Interviewer: The target is a DUF4030 domain-containing protein from Bacillaceae, possibly a single domain of it: MNPDQDQCKKCGAILENFLITKSWKRINCTIQTYKPLSFIISTSILSSDPTAKALGTEIESMIVEFLKSEEISPILDNEPYEIIVNSKDNKKIN

The starting minibinder is: NKLRIREKKNEVIFEADGISARVKEDKKGNITVNINLDDPTPEILLAFMKQFRNFLKDFLQAKSFKEIVKAVAKFMQEMSKIIKELQQ

Folding the sequences together gives this model.
Amino acid sequence: MNPDQDQCKKCGAILENFLITKSWKRINCTIQTYKPLSFIISTSILSSDPTAKALGTEIESMIVEFLKSEEISPILDNEPYEIIVNSKDNKKIN
Amino acid sequence: NKLRIREKKNEVIFEADGISARVKEDKKGNITVNINLDDPTPEILLAFMKQFRNFLKDFLQAKSFKEIVKAVAKFMQEMSKIIKELQQ
Repeated sequence: MNPDQDQCKKCGAILENFLITKSWKRINCTIQTYKPLSFIISTSILSSDPTAKALGTEIESMIVEFLKSEEISPILDNEPYEIIVNSKDNKKIN
Repeated sequence: NKLRIREKKNEVIFEADGISARVKEDKKGNITVNINLDDPTPEILLAFMKQFRNFLKDFLQAKSFKEIVKAVAKFMQEMSKIIKELQQ
């Protein structure tokens, strides 16, 4: 089985489960270049949702796994970065 | 799916059906890239992940606002094309 194709299927299944389970309708990614490199993900979950923290942690883990991939990691070259996952009501949930 | 591009003084805005992007440079030379994906199907989401990986490679290697705008333009052109193909 092609590793790249297999990896895409796994990512798709994970994201589909999040879309179905949490009913979120929008993905917003903000990337900033200066202090430090920042990945800011806005979601449609409310911070009052008891699963919000788990979702925020899962999204952060997916982004970290992506940044540590064999294709990206050499380009990033240990540059410091931060990942912020925000609720619909603009609270950090990771 | 028609890609529209609008330029402002320190900002370039890309808009297509279901996806948009904005590249902004502040006074200190900090560059912000904002990408918004509206209500994607699973197929569109997978394509987004693949194209975002390609974009990130270009972004991390870019050395200027102009080069980052080019990286976003390439990403938006590919996403607009893919979304149109998946809607047919």

Designer: All structures and effects on binding here are computed, not measured.

Interviewer: What happens with N to Y at binder position 30 and I to V at position 35?

Designer: The design is a better predicted binder and becomes the reference. Both sit on the binder's fourth strand, which pairs with a target strand, and keep their contacts: Y30 against target Y34, V35 through backbone hydrogen bonding to target C29. Binder F52 and L56 gain packing on that target strand, while K57 and L60 lose some around target I75. Neither substitution can be credited alone.

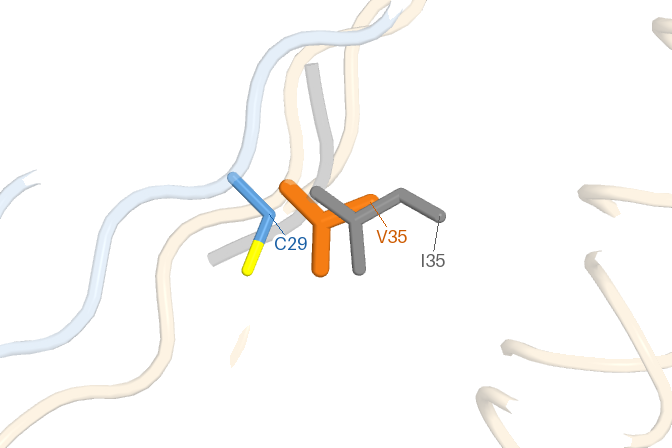
I to V at position 35 beside target C29, with the old side chain gray, the new orange and the target blue. Each close-up shows one of several predicted models, with close polar atoms joined by dashes; some don't hold up in repeat predictions, and the text doesn't count them.

Interviewer: And I to N at position 31?

Designer: Predicted binding is about the same, so I31 stays. Either residue hydrogen bonds to target T33 through its backbone, which probably makes the side chain secondary.

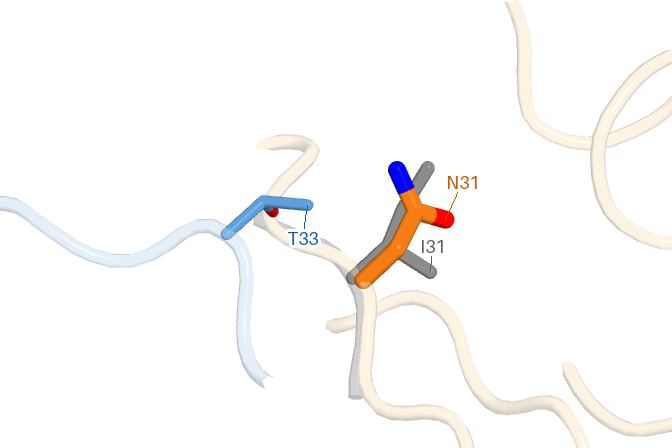
I to N at position 31, with target T33.

Interviewer: What about N to W at position 34?

Designer: That is expected to reduce affinity. On the pairing strand, binder N34 hydrogen bonds to target N28 and T30, whereas W merely rests on T30. Bulk seems a poor replacement for those polar contacts.

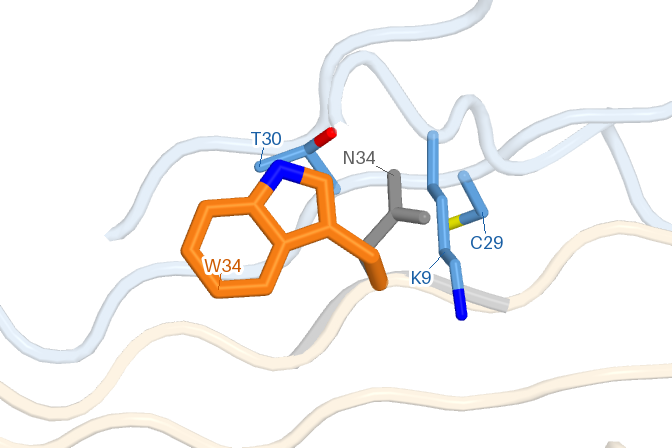
N to W at position 34 near target K9, C29 and T30, with the old binder overlaid on the new pose.

Interviewer: How does Q to M at position 61 fare?

Designer: It scores above the reference and is carried forward. Both residues lie against target I75 from the binder's first helix, but nonpolar M plausibly suits that greasy neighbor better. Binder M49 also gains contact with target C11.

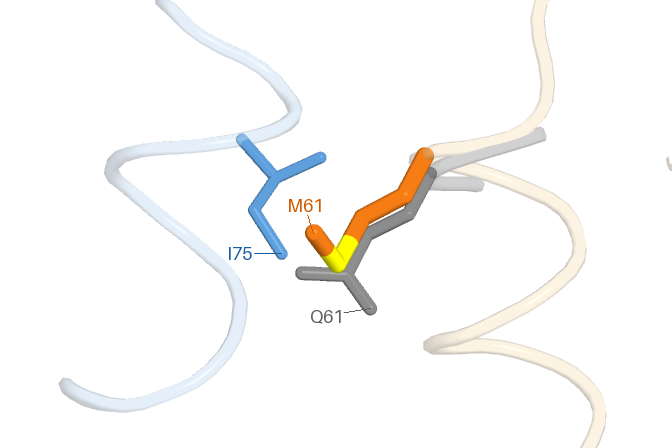
Q to M at position 61, with target I75.

Interviewer: Suppose N to Q at position 34 comes with M to V at position 61?

Designer: The predicted effect is strongly negative. The longer Q loses the hydrogen bonds to target N28 and T30, and the shorter V hardly reaches target I75. Either or both could be responsible.

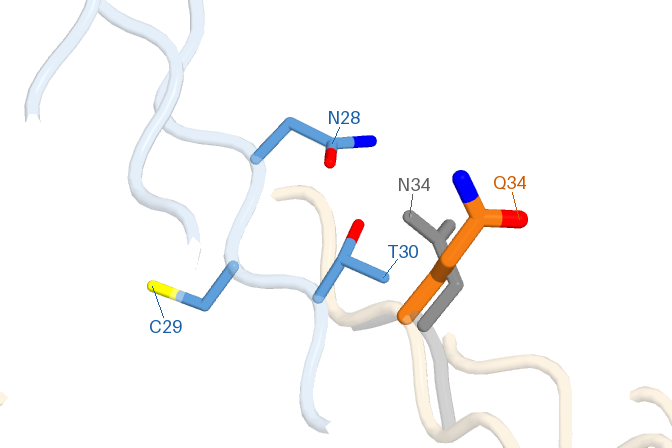
N to Q at position 34, with target N28, C29 and T30.

Interviewer: What does V to T at position 33 do?

Designer: It makes a much poorer predicted binder. Backbone pairing with target I31 survives, but binder D38 loses its salt bridge to target R26, and binder L45 and F48 lose packing. T resembles V in shape, so its hydroxyl may be unwelcome in nonpolar surroundings.

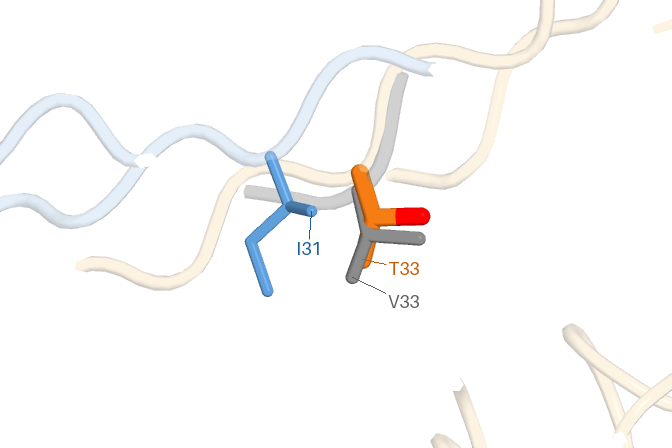
V to T at position 33, with target I31.

Interviewer: And T to I at position 32?

Designer: The design scores below the reference. Both strand residues touch target Q32, though binder F48 loses contact with target C29. A polar side chain may suit Q32 better, but the contacts don't settle it.

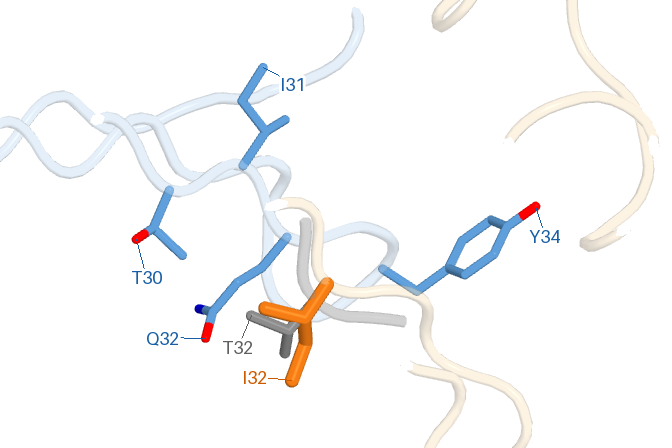
T to I at position 32, with target T30, I31, Q32 and Y34.

Interviewer: What about K to E at position 50?

Designer: The predicted effect is neutral, and K stays. Neither residue makes lasting contact with the target from this helix position, which may be why reversing the charge matters little.

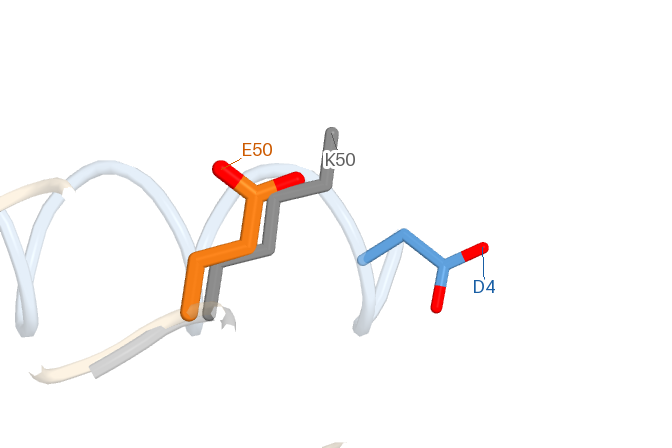
K to E at position 50, with target D4.

Interviewer: How about K to N at position 57?

Designer: That is expected to reduce affinity sharply. From the helix, binder K57 forms a salt bridge with target E71 and lies against I72. Short, uncharged N cannot make that bridge, but the complex has no reliably predicted arrangement, so its contacts are unknown.

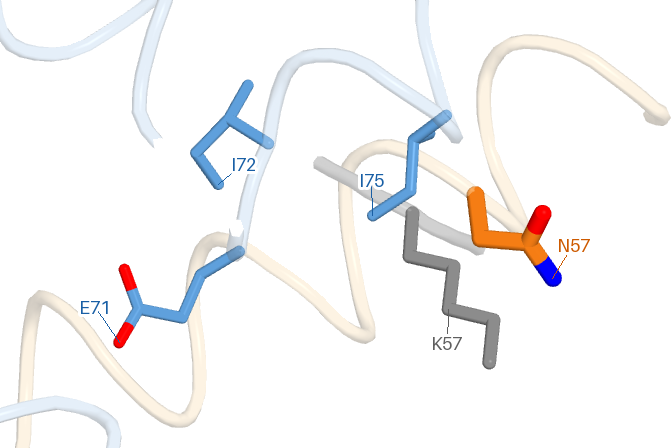
K to N at position 57, with target E71, I72 and I75.

Interviewer: And K to R at position 57?

Designer: It scores level with the reference, which keeps K. R preserves the bridge to target E71 and contact with I72, suggesting that a long, positive side chain is what counts.

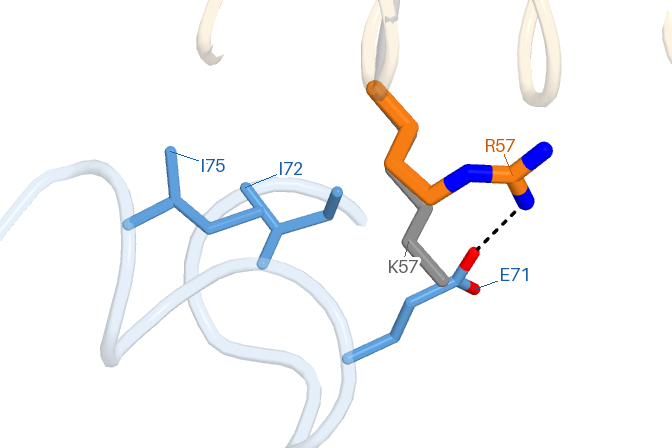
K to R at position 57, with target E71, I72 and I75.

Interviewer: What comes of N to T at position 36?

Designer: The predicted effect is positive, giving a new reference. This strand residue still touches target R26 and adds a hydrogen bond to target N28, which may help. The helix contacts shift too: binder L46 gains target I20, while L45 and M49 lose packing.

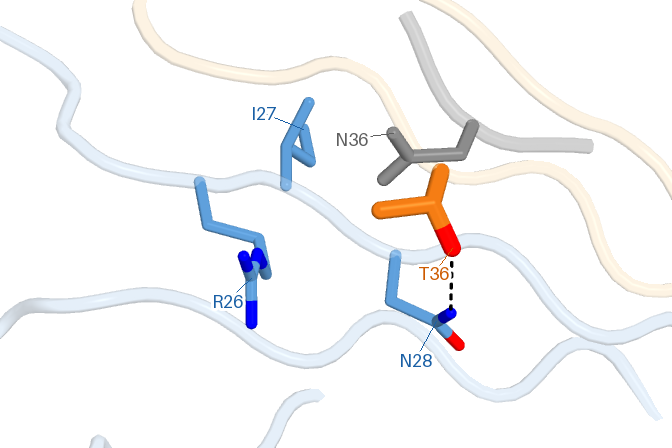
N to T at position 36, with target R26, I27 and N28.

Interviewer: What about R to I at position 53?

Designer: It is a poorer predicted binder. Both helix residues lie against target F66, so I finds no new partner, while binder P40 and L46 lose contact with target W24 and I20.

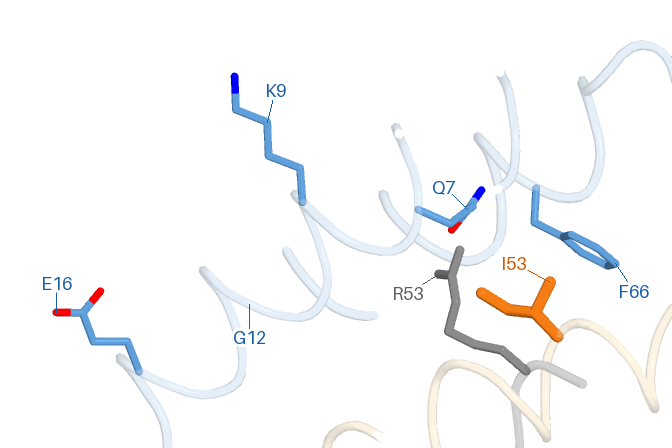
R to I at position 53, with target Q7, K9, G12, E16 and F66.

Interviewer: And R to F at position 53?

Designer: This is expected to enhance affinity, and it joins the reference. F keeps target F66 and also reaches M62 and I63, while binder L45 and M49 gain target F18 and C11. The same P40 and L46 contacts disappear as with I, so the advantage probably comes from the ring filling a hydrophobic patch that I cannot span.

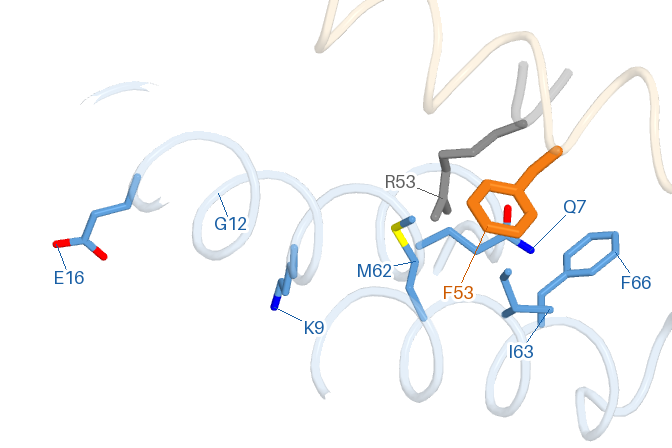
R to F at position 53, with target Q7, K9, G12, E16, M62, I63 and F66.

Interviewer: How does Y to H at position 30 compare?

Designer: Predicted binding hardly changes, so Y remains. Either ring rests against target Y34.

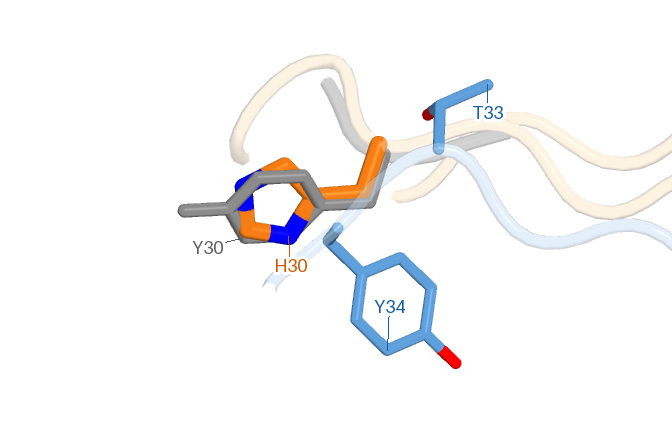
Y to H at position 30, with target T33 and Y34.

Interviewer: And P to K at position 42?

Designer: It scores about even, and P is retained. In the helix, K keeps contact with target L19 and adds W24, but binder L37 loses packing on target I27, perhaps an offsetting change.

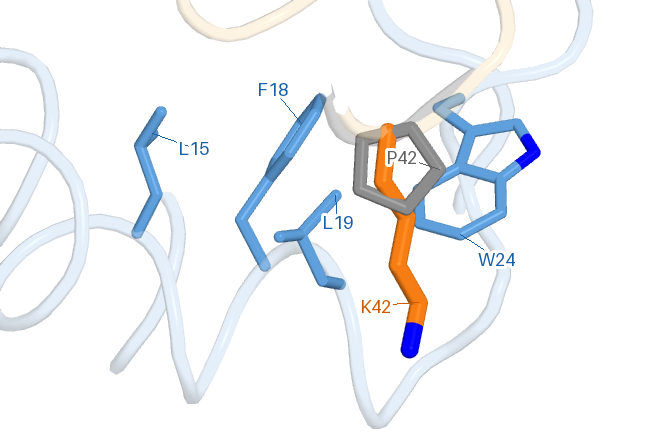
P to K at position 42, with target L15, F18, L19 and W24.

Interviewer: What about T to N at position 36?

Designer: The predicted effect is negligible, and T stays. Here N also touches target R26 and hydrogen bonds to N28. That bond evidently isn't unique to T, whose earlier advantage may depend on the surrounding sequence.

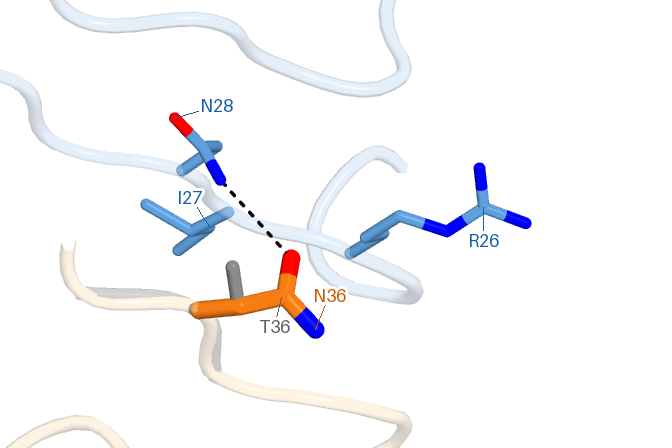
T to N at position 36, with target R26, I27 and N28.

Interviewer: What follows from L to T at position 37?

Designer: It is a comparable predicted binder, so L is kept. Backbone pairing with target I27 persists without the side-chain packing. Binder P40 gains packing and a backbone hydrogen bond with target W24, possibly compensating.

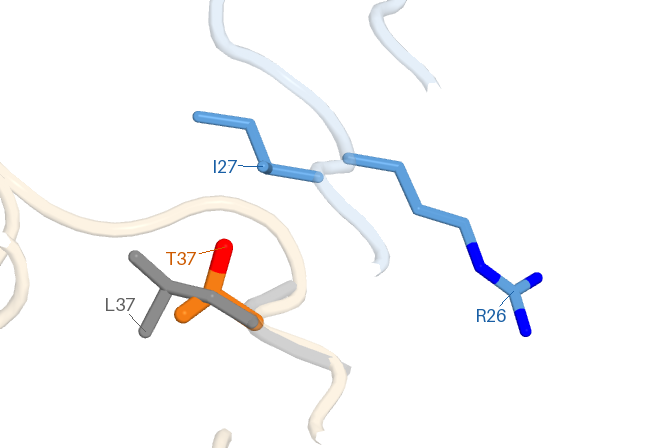
L to T at position 37, with target R26 and I27.

Interviewer: And F to Y at position 55 with L to F at position 60?

Designer: The design scores far below the reference. In the helix, Y55 gives up the contact F made with target I31, and binder F59 loses target T33. F60 does settle against target L37 and I75, which L only grazed. The added hydroxyl or the extra bulk may disturb the packing; the two can't be separated.

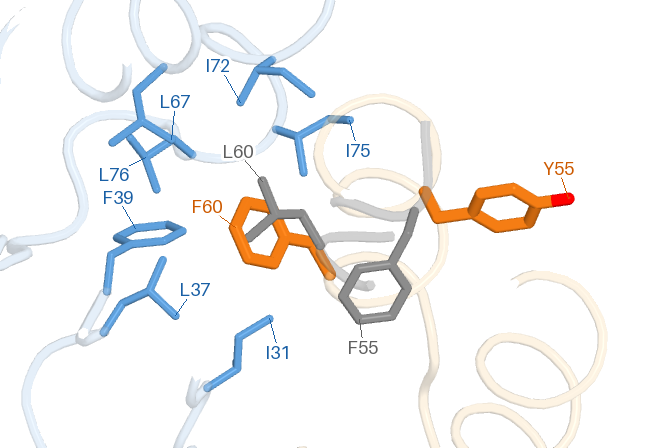
F to Y at position 55 and L to F at position 60, with target I31, L37, F39, L67, I72, I75 and L76.

Interviewer: What about G to L at position 18?

Designer: The predicted effect is positive, and it is kept. Neither residue in this binder loop has a persistent target contact, so any influence is presumably indirect. Binder D39 and P40 gain contacts with target K25 and W24, while binder L37 loses packing on I27.

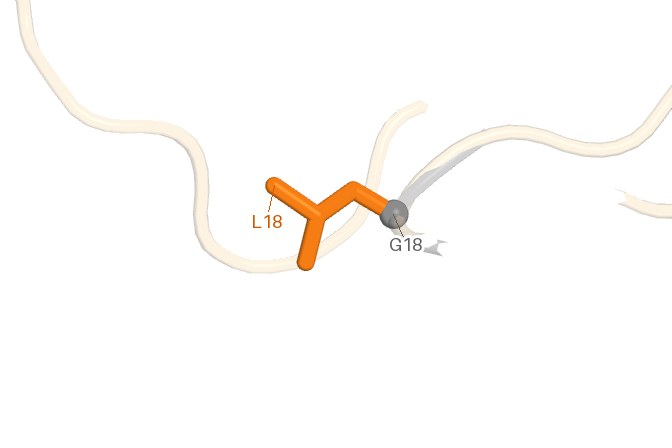
G to L at position 18, with no target residue near enough to show.

Interviewer: Which design is best overall?

Designer: That one, a far better predicted binder than the start, with a confidently modelled interface. It carries L18, Y30, V35, T36, F53 and M61: NKLRIREKKNEVIFEADLISARVKEDKKGYITVNVTLDDPTPEILLAFMKQFFNFLKDFLMAKSFKEIVKAVAKFMQEMSKIIKELQQ

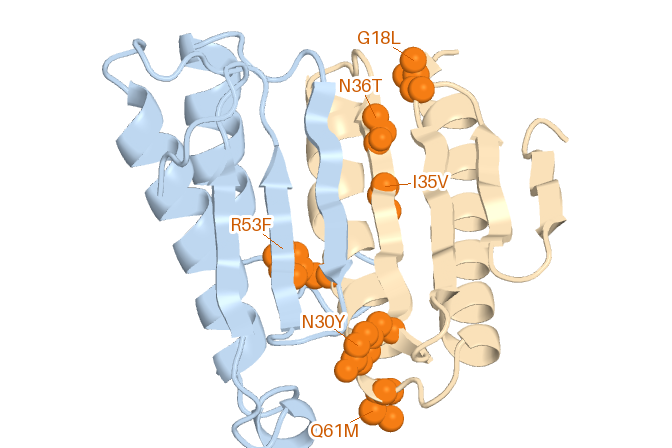
The final complex, with the target pale blue, the binder pale orange and the changed side chains as orange spheres.

Interviewer: What does this target want from a binder?

Designer: The predictions favor a strand that pairs, through binder positions 31, 33, 35 and 37, with the target's backbone from I27 to T33. Along it they prefer T at 32, nonpolar V at 33 and N at 34 for hydrogen bonding to target N28 and T30. A small polar residue suits 36, and either Y or H serves at 30.

They also favor a helix covering the target's hydrophobic surface, with aromatic F53 against target M62, I63 and F66, M61 against target I75, and K or R at 57 for target E71. Binder positions 31, 37, 42 and 50 tolerate the alternatives tried.

They disfavor I at 32 or 53, T at 33, W at 34 and N at 57, as well as Q34 combined with V61 and Y55 combined with F60.